Designing a minibinder for a Methylobacterium helix-turn-helix protein

The target, an HTH cro/C1-type domain-containing protein from Methylobacterium, poses a problem of mixed chemistry. Its site sets greasy leucine, valine and methionine side chains beside arginines and acidic residues. A binder has to cover the nonpolar surface while leaving each nearby charge with water or a suitable partner.

Target sequence: MRLAIDDPTVDDPELSAEEWTAREAARRRREIGDVVARCRAARRMPVRRLAIETGVSESTIRDLEAGRPVDVGHAVLIAEALGLDLMTALRRAAAATPAPAELDDEALPAPGD

Starting binder, 93 residues: SEEEEEADERARLMLRLFQVFLEPADDGERSEVSRVLSALYREFLRERRRRGGRPLSLADLEEVFETVRRRIRNPDIEERFRELFEVFRRSAR

Backbone model:
Amino acid sequence: MRLAIDDPTVDDPELSAEEWTAREAARRRREIGDVVARCRAARRMPVRRLAIETGVSESTIRDLEAGRPVDVGHAVLIAEALGLDLMTALRRAAAATPAPAELDDEALPAPGD
Amino acid sequence: SEEEEEADERARLMLRLFQVFLEPADDGERSEVSRVLSALYREFLRERRRRGGRPLSLADLEEVFETVRRRIRNPDIEERFRELFEVFRRSAR
Repeated sequence: MRLAIDDPTVDDPELSAEEWTAREAARRRREIGDVVARCRAARRMPVRRLAIETGVSESTIRDLEAGRPVDVGHAVLIAEALGLDLMTALRRAAAATPAPAELDDEALPAPGD
Repeated sequence: SEEEEEADERARLMLRLFQVFLEPADDGERSEVSRVLSALYREFLRERRRRGGRPLSLADLEEVFETVRRRIRNPDIEERFRELFEVFRRSAR
């Protein structure tokens, strides 16, 4: 029943845009978290040691690896301590991402009319 | 070219950085955060069209950022928007 299910986007595009943005962000946070977790595992670095090196709590490090929201400043410190700057982590997470034009369609919803 | 590919990659990573890390602090921020992210994408496309479809330089991306930043009404969202651009600038050097 796809036609009936799509009605909310016709009447309130901003609500659809909010839902779309949140889903995309959550998916991409999981992808980045996986990259970070694999990098830490490859270095055989305990979370406690990473927390000491970065000054970032163990809880925040676990949140990042699990794809939960974290402060970008903490994400930068964590990535750098693992020898992985944040843009490299974003690049690795986006390895299967289409060209910029296709990313545009997936990254942002169509404007409401 | 390799230079054009790097510029396209840089712009894509900037947009992804904002998408991932510009988070609403609560339900009250969700609408404006979504609007800001949409505005960033639209202003990027508008600027790219102005330049004949050529990849945007870092200076061009800064102009896009400033245009959107001026439209942000919630100062807490604006602050996080500025912090994200500074993270991007440092990694783009």

All structures and effects on binding here come from prediction, not from measurement. Every mutation is in the binder, and each mutant is compared with the template, the best design so far.

1. Problem: What does R16Y/F21K/V87I do to the starting design? Solution: It is predicted to destabilize the complex severely, leaving no reliable pose. In the template's first helix, R16 lies against target R28, L90 and A94, and F21 against target V72, A75 and L86. V87, in helix 4, also meets target V72. Putting a charged lysine into that greasy patch is a plausible cause, though the mutations are not tested separately.

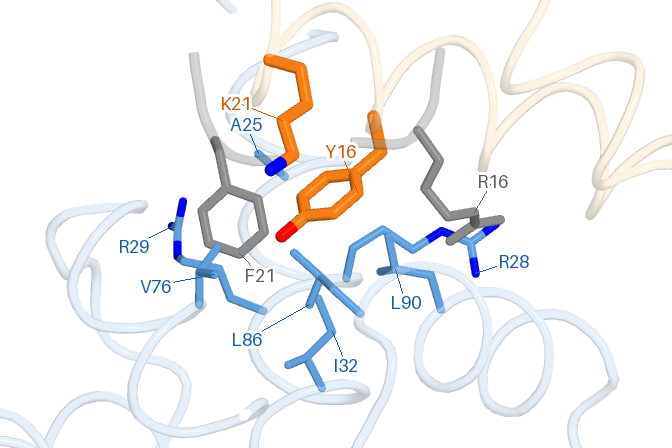
R16Y and F21K near target R28, I32, L86 and L90, with old side chains in gray, new ones in orange and target residues in blue. Dashes in these pictures mark polar contacts in a single prediction; the text follows the consensus of the predictions, so the two can differ.

2. Problem: How does R16D/Q19S/L37I fare? Solution: This mutant is predicted to bind far worse, and its placement is uncertain. Aspartate might seem a natural partner for target R28, but it cannot match the reach of R16. Serine shortens Q19, which hydrogen-bonds to that same arginine, while L37 in helix 2 only grazes target T21. No single culprit can be identified.

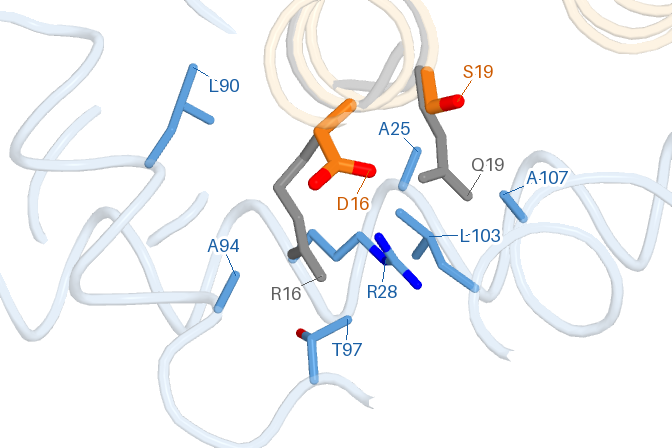
R16D and Q19S, laid onto the earlier pose, near target A25, R28, L90 and A94.

3. Problem: What follows from S31A, in helix 2? Solution: Predicted binding is essentially unchanged, and the template stays. Serine hydrogen-bonds to target E18, whereas alanine only brushes it. These bonds seem to add little, perhaps because water can replace them.

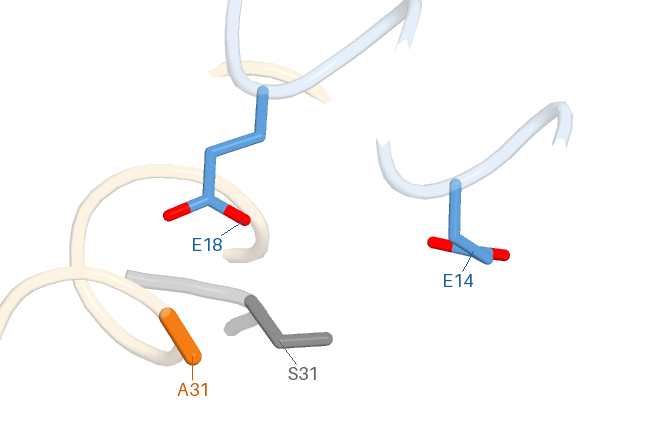
S31A beside target E14 and E18.

4. Problem: What about Q19A/L84F? Solution: The pair is expected to hurt badly, with no dependable pose. Alanine cannot make glutamine's hydrogen bond to target R28, and phenylalanine adds bulk where L84, in helix 4, rests on target V72. Either lost contact or crowding could be responsible.

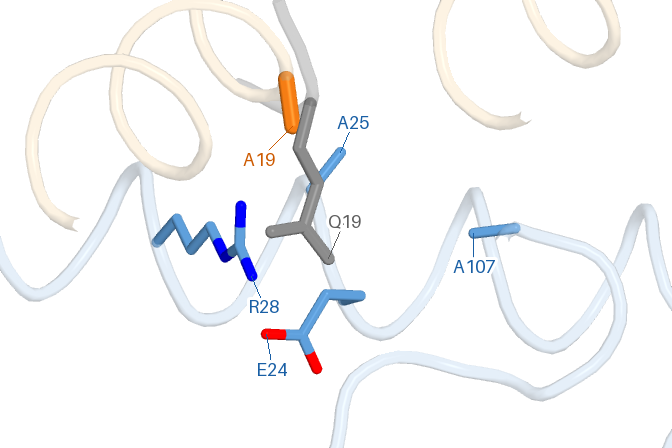
Q19A near target E24, A25 and R28.

5. Problem: And Q19H/S91V? Solution: It is predicted to impair binding sharply, again without a trustworthy pose. Histidine replaces a flexible amide with a polar ring beside target R28, and valine puts a branched group where S91, in helix 4, meets target M87. Their effects cannot be separated.

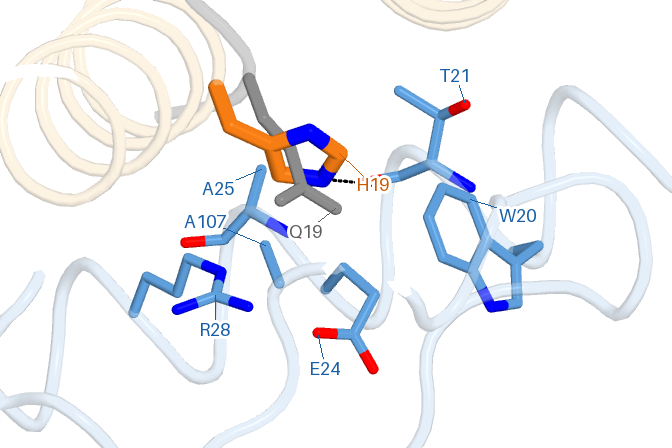
Q19H near target W20, T21, E24 and R28.

6. Problem: How does the complex respond to L17M/L37Y? Solution: The pair is predicted to diminish binding and is not kept. L17, in helix 1, touches target M87 and L90, but methionine retains only L90. Y37 finds no lasting partner, and the binder shifts. Leucine's branched shape may suit this patch better.

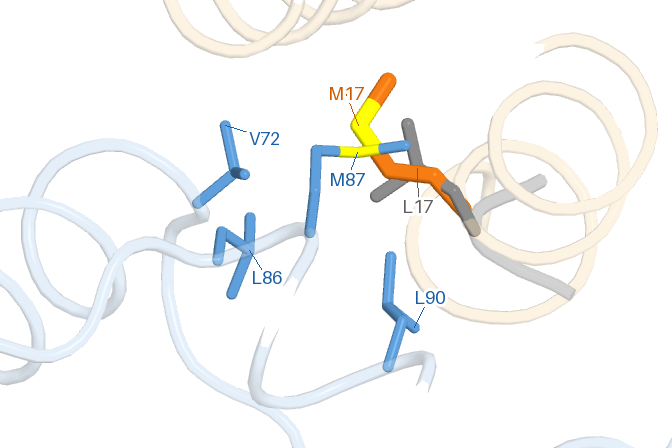
L17M near target V72, L86, M87 and L90.

7. Problem: What does D27A do in the loop after helix 1? Solution: It is predicted to improve binding and becomes the template. Neither aspartate nor alanine holds a contact with the target, so the contacts do not explain the gain. Removing a negative charge may act indirectly.

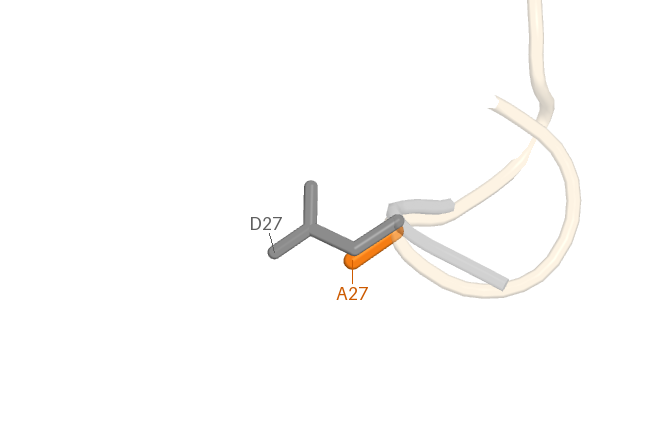
D27A, with no target residue close enough to draw.

8. Problem: What is the effect of Y41M/R71M/V87T? Solution: Predicted binding is far worse. In helix 2, Y41 lies on target L108 and A110, while methionine meets E102 instead as the pose moves. T87 only skims target V72 and V76, which valine covered, and position 71 in helix 3 stays off the interface. Losing a ring and adding a hydroxyl beside nonpolar surface could both be costly.

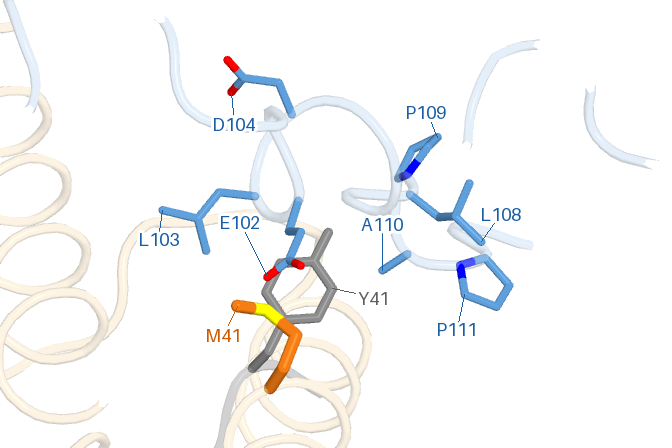
Y41M near target E102, L108 and A110.

9. Problem: Where does A7E/Q19F/E83R lead? Solution: It is predicted to stabilize the complex, and all three mutations enter the template. Q19, by now only brushing target E24, A25 and R28, gives way to a phenylalanine that sits against W20, T21 and E24. Positions 7 and 83 make no steady contact. The binder shifts, bringing its L37 onto target T21 and taking its V20 off target I32. The ring's broad nonpolar face is the likeliest contributor, but it is not tested alone.

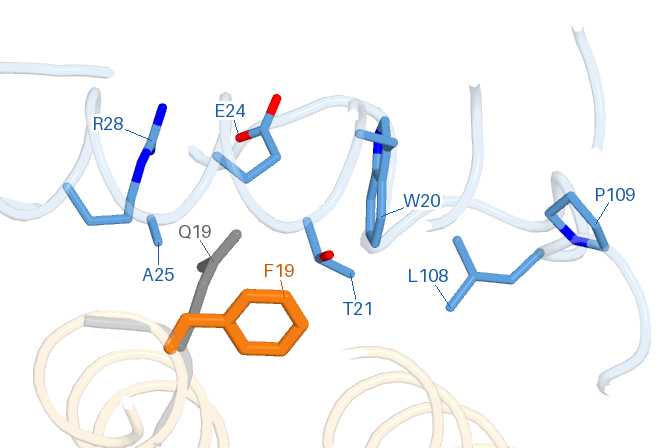
Q19F beside target W20, T21 and E24.

10. Problem: What happens with R12K/F19H/E23L? Solution: The mutant is expected to hurt binding greatly. Histidine keeps target E24 but loses W20 and T21. In the loop, L23 touches target P69 and V70 but cannot form the salt bridge that E23 made with target R29. Position 12, in helix 1, makes only glancing contact either way. The lost ring contacts and charge pair are both suspects.

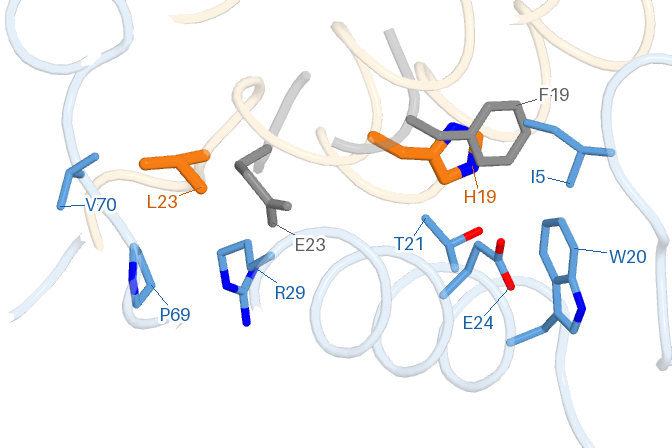
F19H and E23L near target W20, E24, R29 and P69.

11. Problem: How does V20F/Y41L compare? Solution: It is predicted to destabilize the complex heavily, and no credible pose emerges. V20, in helix 1, nestles against target R28 and R29, where phenylalanine may be too large. Y41 now lies on target L103 and L108 and hydrogen-bonds to the backbone of L103 and D104, which leucine's side chain cannot do.

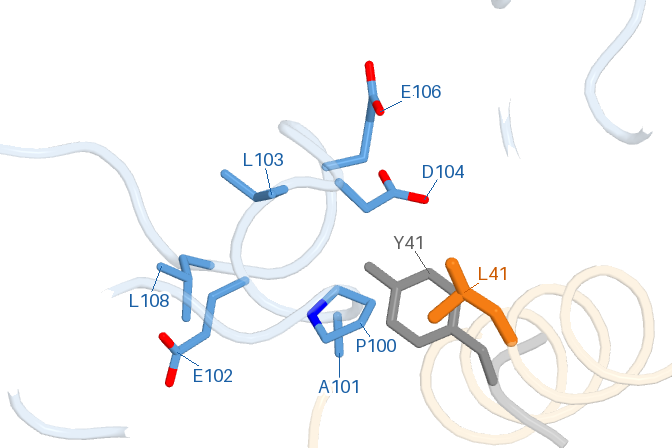
Y41L near target L103, D104 and L108.

12. Problem: What does A92Q do near the binder's C-terminus? Solution: It is predicted to impair binding and is dropped. Neither residue has a steady target partner, yet the pose shifts, parting binder E9 from target R91 and binder R16 from target E31. Why is unclear from the contacts.

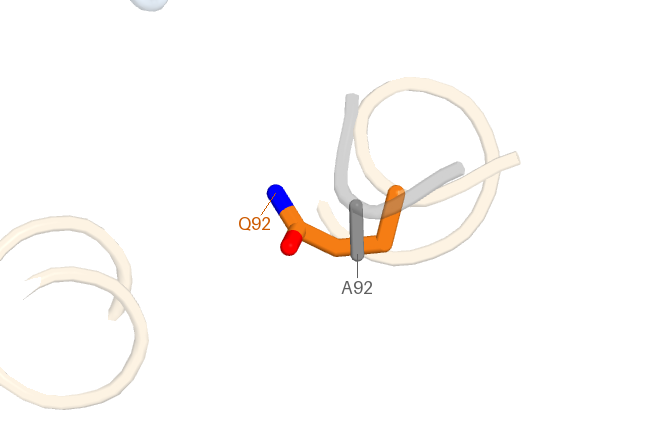
A92Q, with no target residue within drawing range.

13. Problem: What comes of L15T/E23Q/L84G? Solution: This mutant is predicted to bind much worse. Q23 still reaches target R29, but a neutral hydrogen bond replaces the salt bridge. G84 gives up leucine's contact with target V72, and glycine may also loosen helix 4. T15 loses a faint touch on target L103. Contacts gained elsewhere evidently do not compensate.

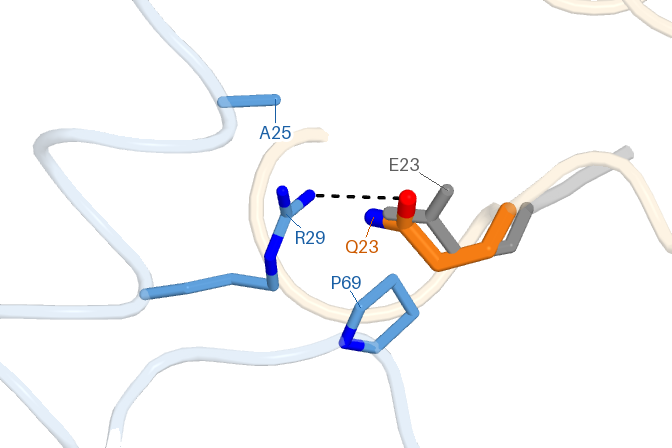
E23Q near target A25, R29 and P69.

14. Problem: What does R16N/S34R change? Solution: The pair is predicted to boost binding and becomes the template. R16 had a salt bridge with target E31 but sat close to the like charge of target R28. Neutral N16 hydrogen-bonds to R28 and to the backbone of target L90. In helix 2, R34 keeps serine's contact with target E18 and trades a hydrogen bond to T21 for contact with A22. As the pose shifts, binder R12 engages target R91 and binder E9 lets go of it. Relief of repulsion may contribute, but the tyrosine and aspartate mutants suggest that removing the arginine is no guarantee, and R34 may share the credit.

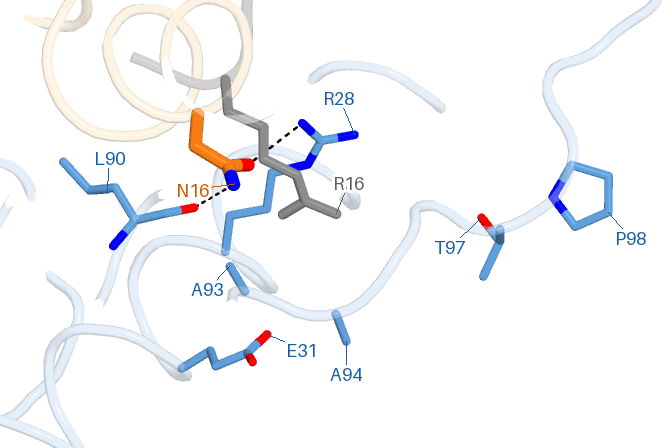
R16N near target R28, E31, L90 and A94.

15. Problem: How does L13D/E79R perform? Solution: It is predicted to diminish binding, so the template stands. L13, in helix 1, covers target M87, L90 and R91. Aspartate forms a salt bridge with R91 but loses L90, and binder R12 leaves target R91 as the pose moves. Position 79, in helix 4, has no steady contact before or after.

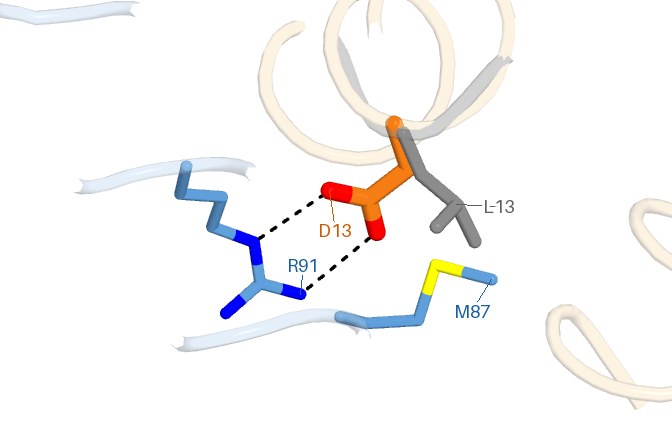
L13D near target M87 and R91, with the old binder laid onto the new pose.

16. Problem: What does L13D do alone? Solution: It too is expected to hurt and is set aside. The same salt bridge appears, and the same contacts with target L90 and between binder R12 and target R91 vanish. Aspartate is therefore enough to cause a loss, probably because a charge pair cannot repay the nonpolar cover that leucine gave.

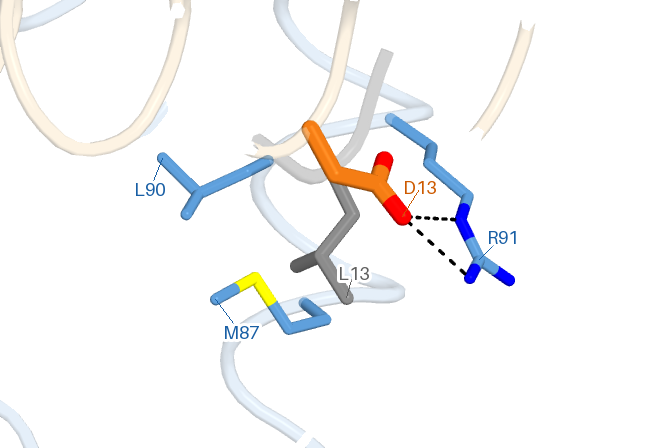
L13D beside target M87, L90 and R91.

17. Problem: What is the result of L17F? Solution: The mutant is predicted to bind worse. Phenylalanine keeps target M87 and L90 and adds V72, but binder R12 loses target R91, and binder N16 no longer rests on target L90. The larger ring seems to gain its contact at its neighbors' expense.

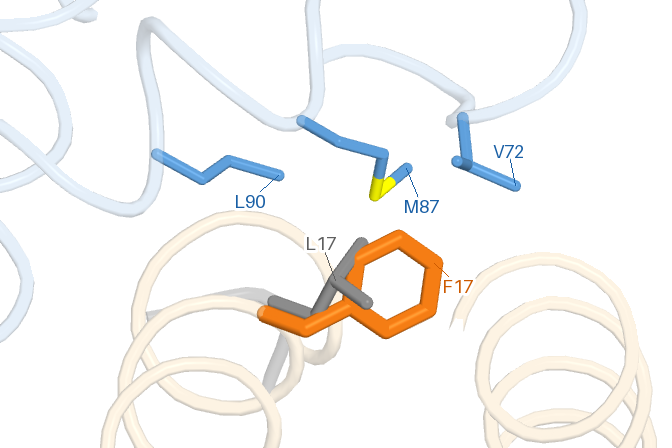
L17F beside target V72, M87 and L90.

18. Problem: What does E23N/S38R bring? Solution: It is predicted to leave binding about level and is not adopted. N23 keeps target P69 but loses the salt bridge with R29. In helix 2, where S38 hardly reached the target, arginine lies against E14 and A17 and pairs with E14. One salt bridge may offset the other, or neither may matter much.

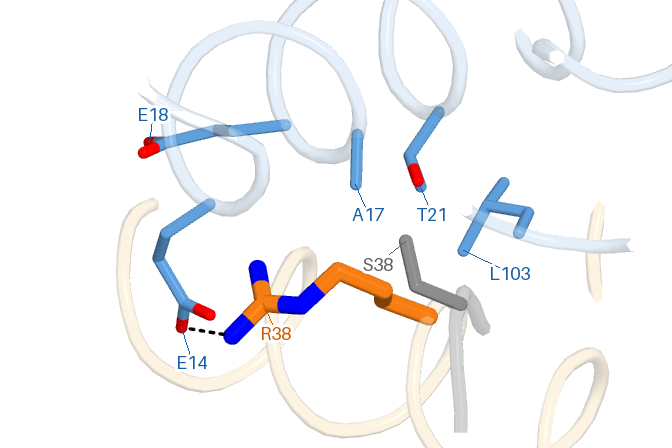
S38R near target E14, A17 and E18.

The best design overall is mutant 14, which carries A7E/R16N/Q19F/D27A/S34R/E83R. It has a confidently modelled interface and is predicted to bind far better than the start.

Final sequence: SEEEEEEDERARLMLNLFFVFLEPADAGERSEVRRVLSALYREFLRERRRRGGRPLSLADLEEVFETVRRRIRNPDIEERFRRLFEVFRRSAR

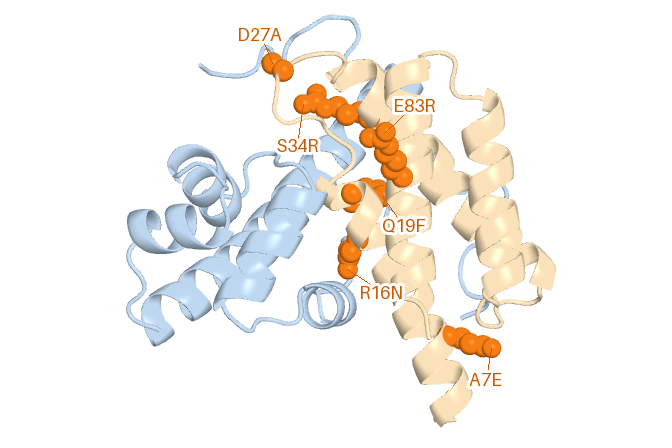
The final complex, with the target in pale blue, the binder in pale orange and side chains that differ from the start as orange spheres.

What does this target want? The predictions favor a nonpolar core on binder helix 1: leucines at 13 and 17 against target M87 and L90, and phenylalanine at 21 against target V72, A75 and L86. Binder L84 adds cover on target V72. They also favor phenylalanine at 19 by target W20 and T21, a compact valine at 20, and a small neutral amide at 16 that can hydrogen-bond to target R28, although those choices were only tested alongside other mutations.

Around this core, the favored design has binder R12 on target R91, E23 paired with target R29, and R34 and Y41 along target E18 and W20 respectively. The hydroxyl at binder position 31 appears dispensable, and alanine is preferred to aspartate at 27. The predictions argue against putting charge into the greasy patch, even to gain a salt bridge, and against extra bulk at 17 that disturbs neighboring contacts.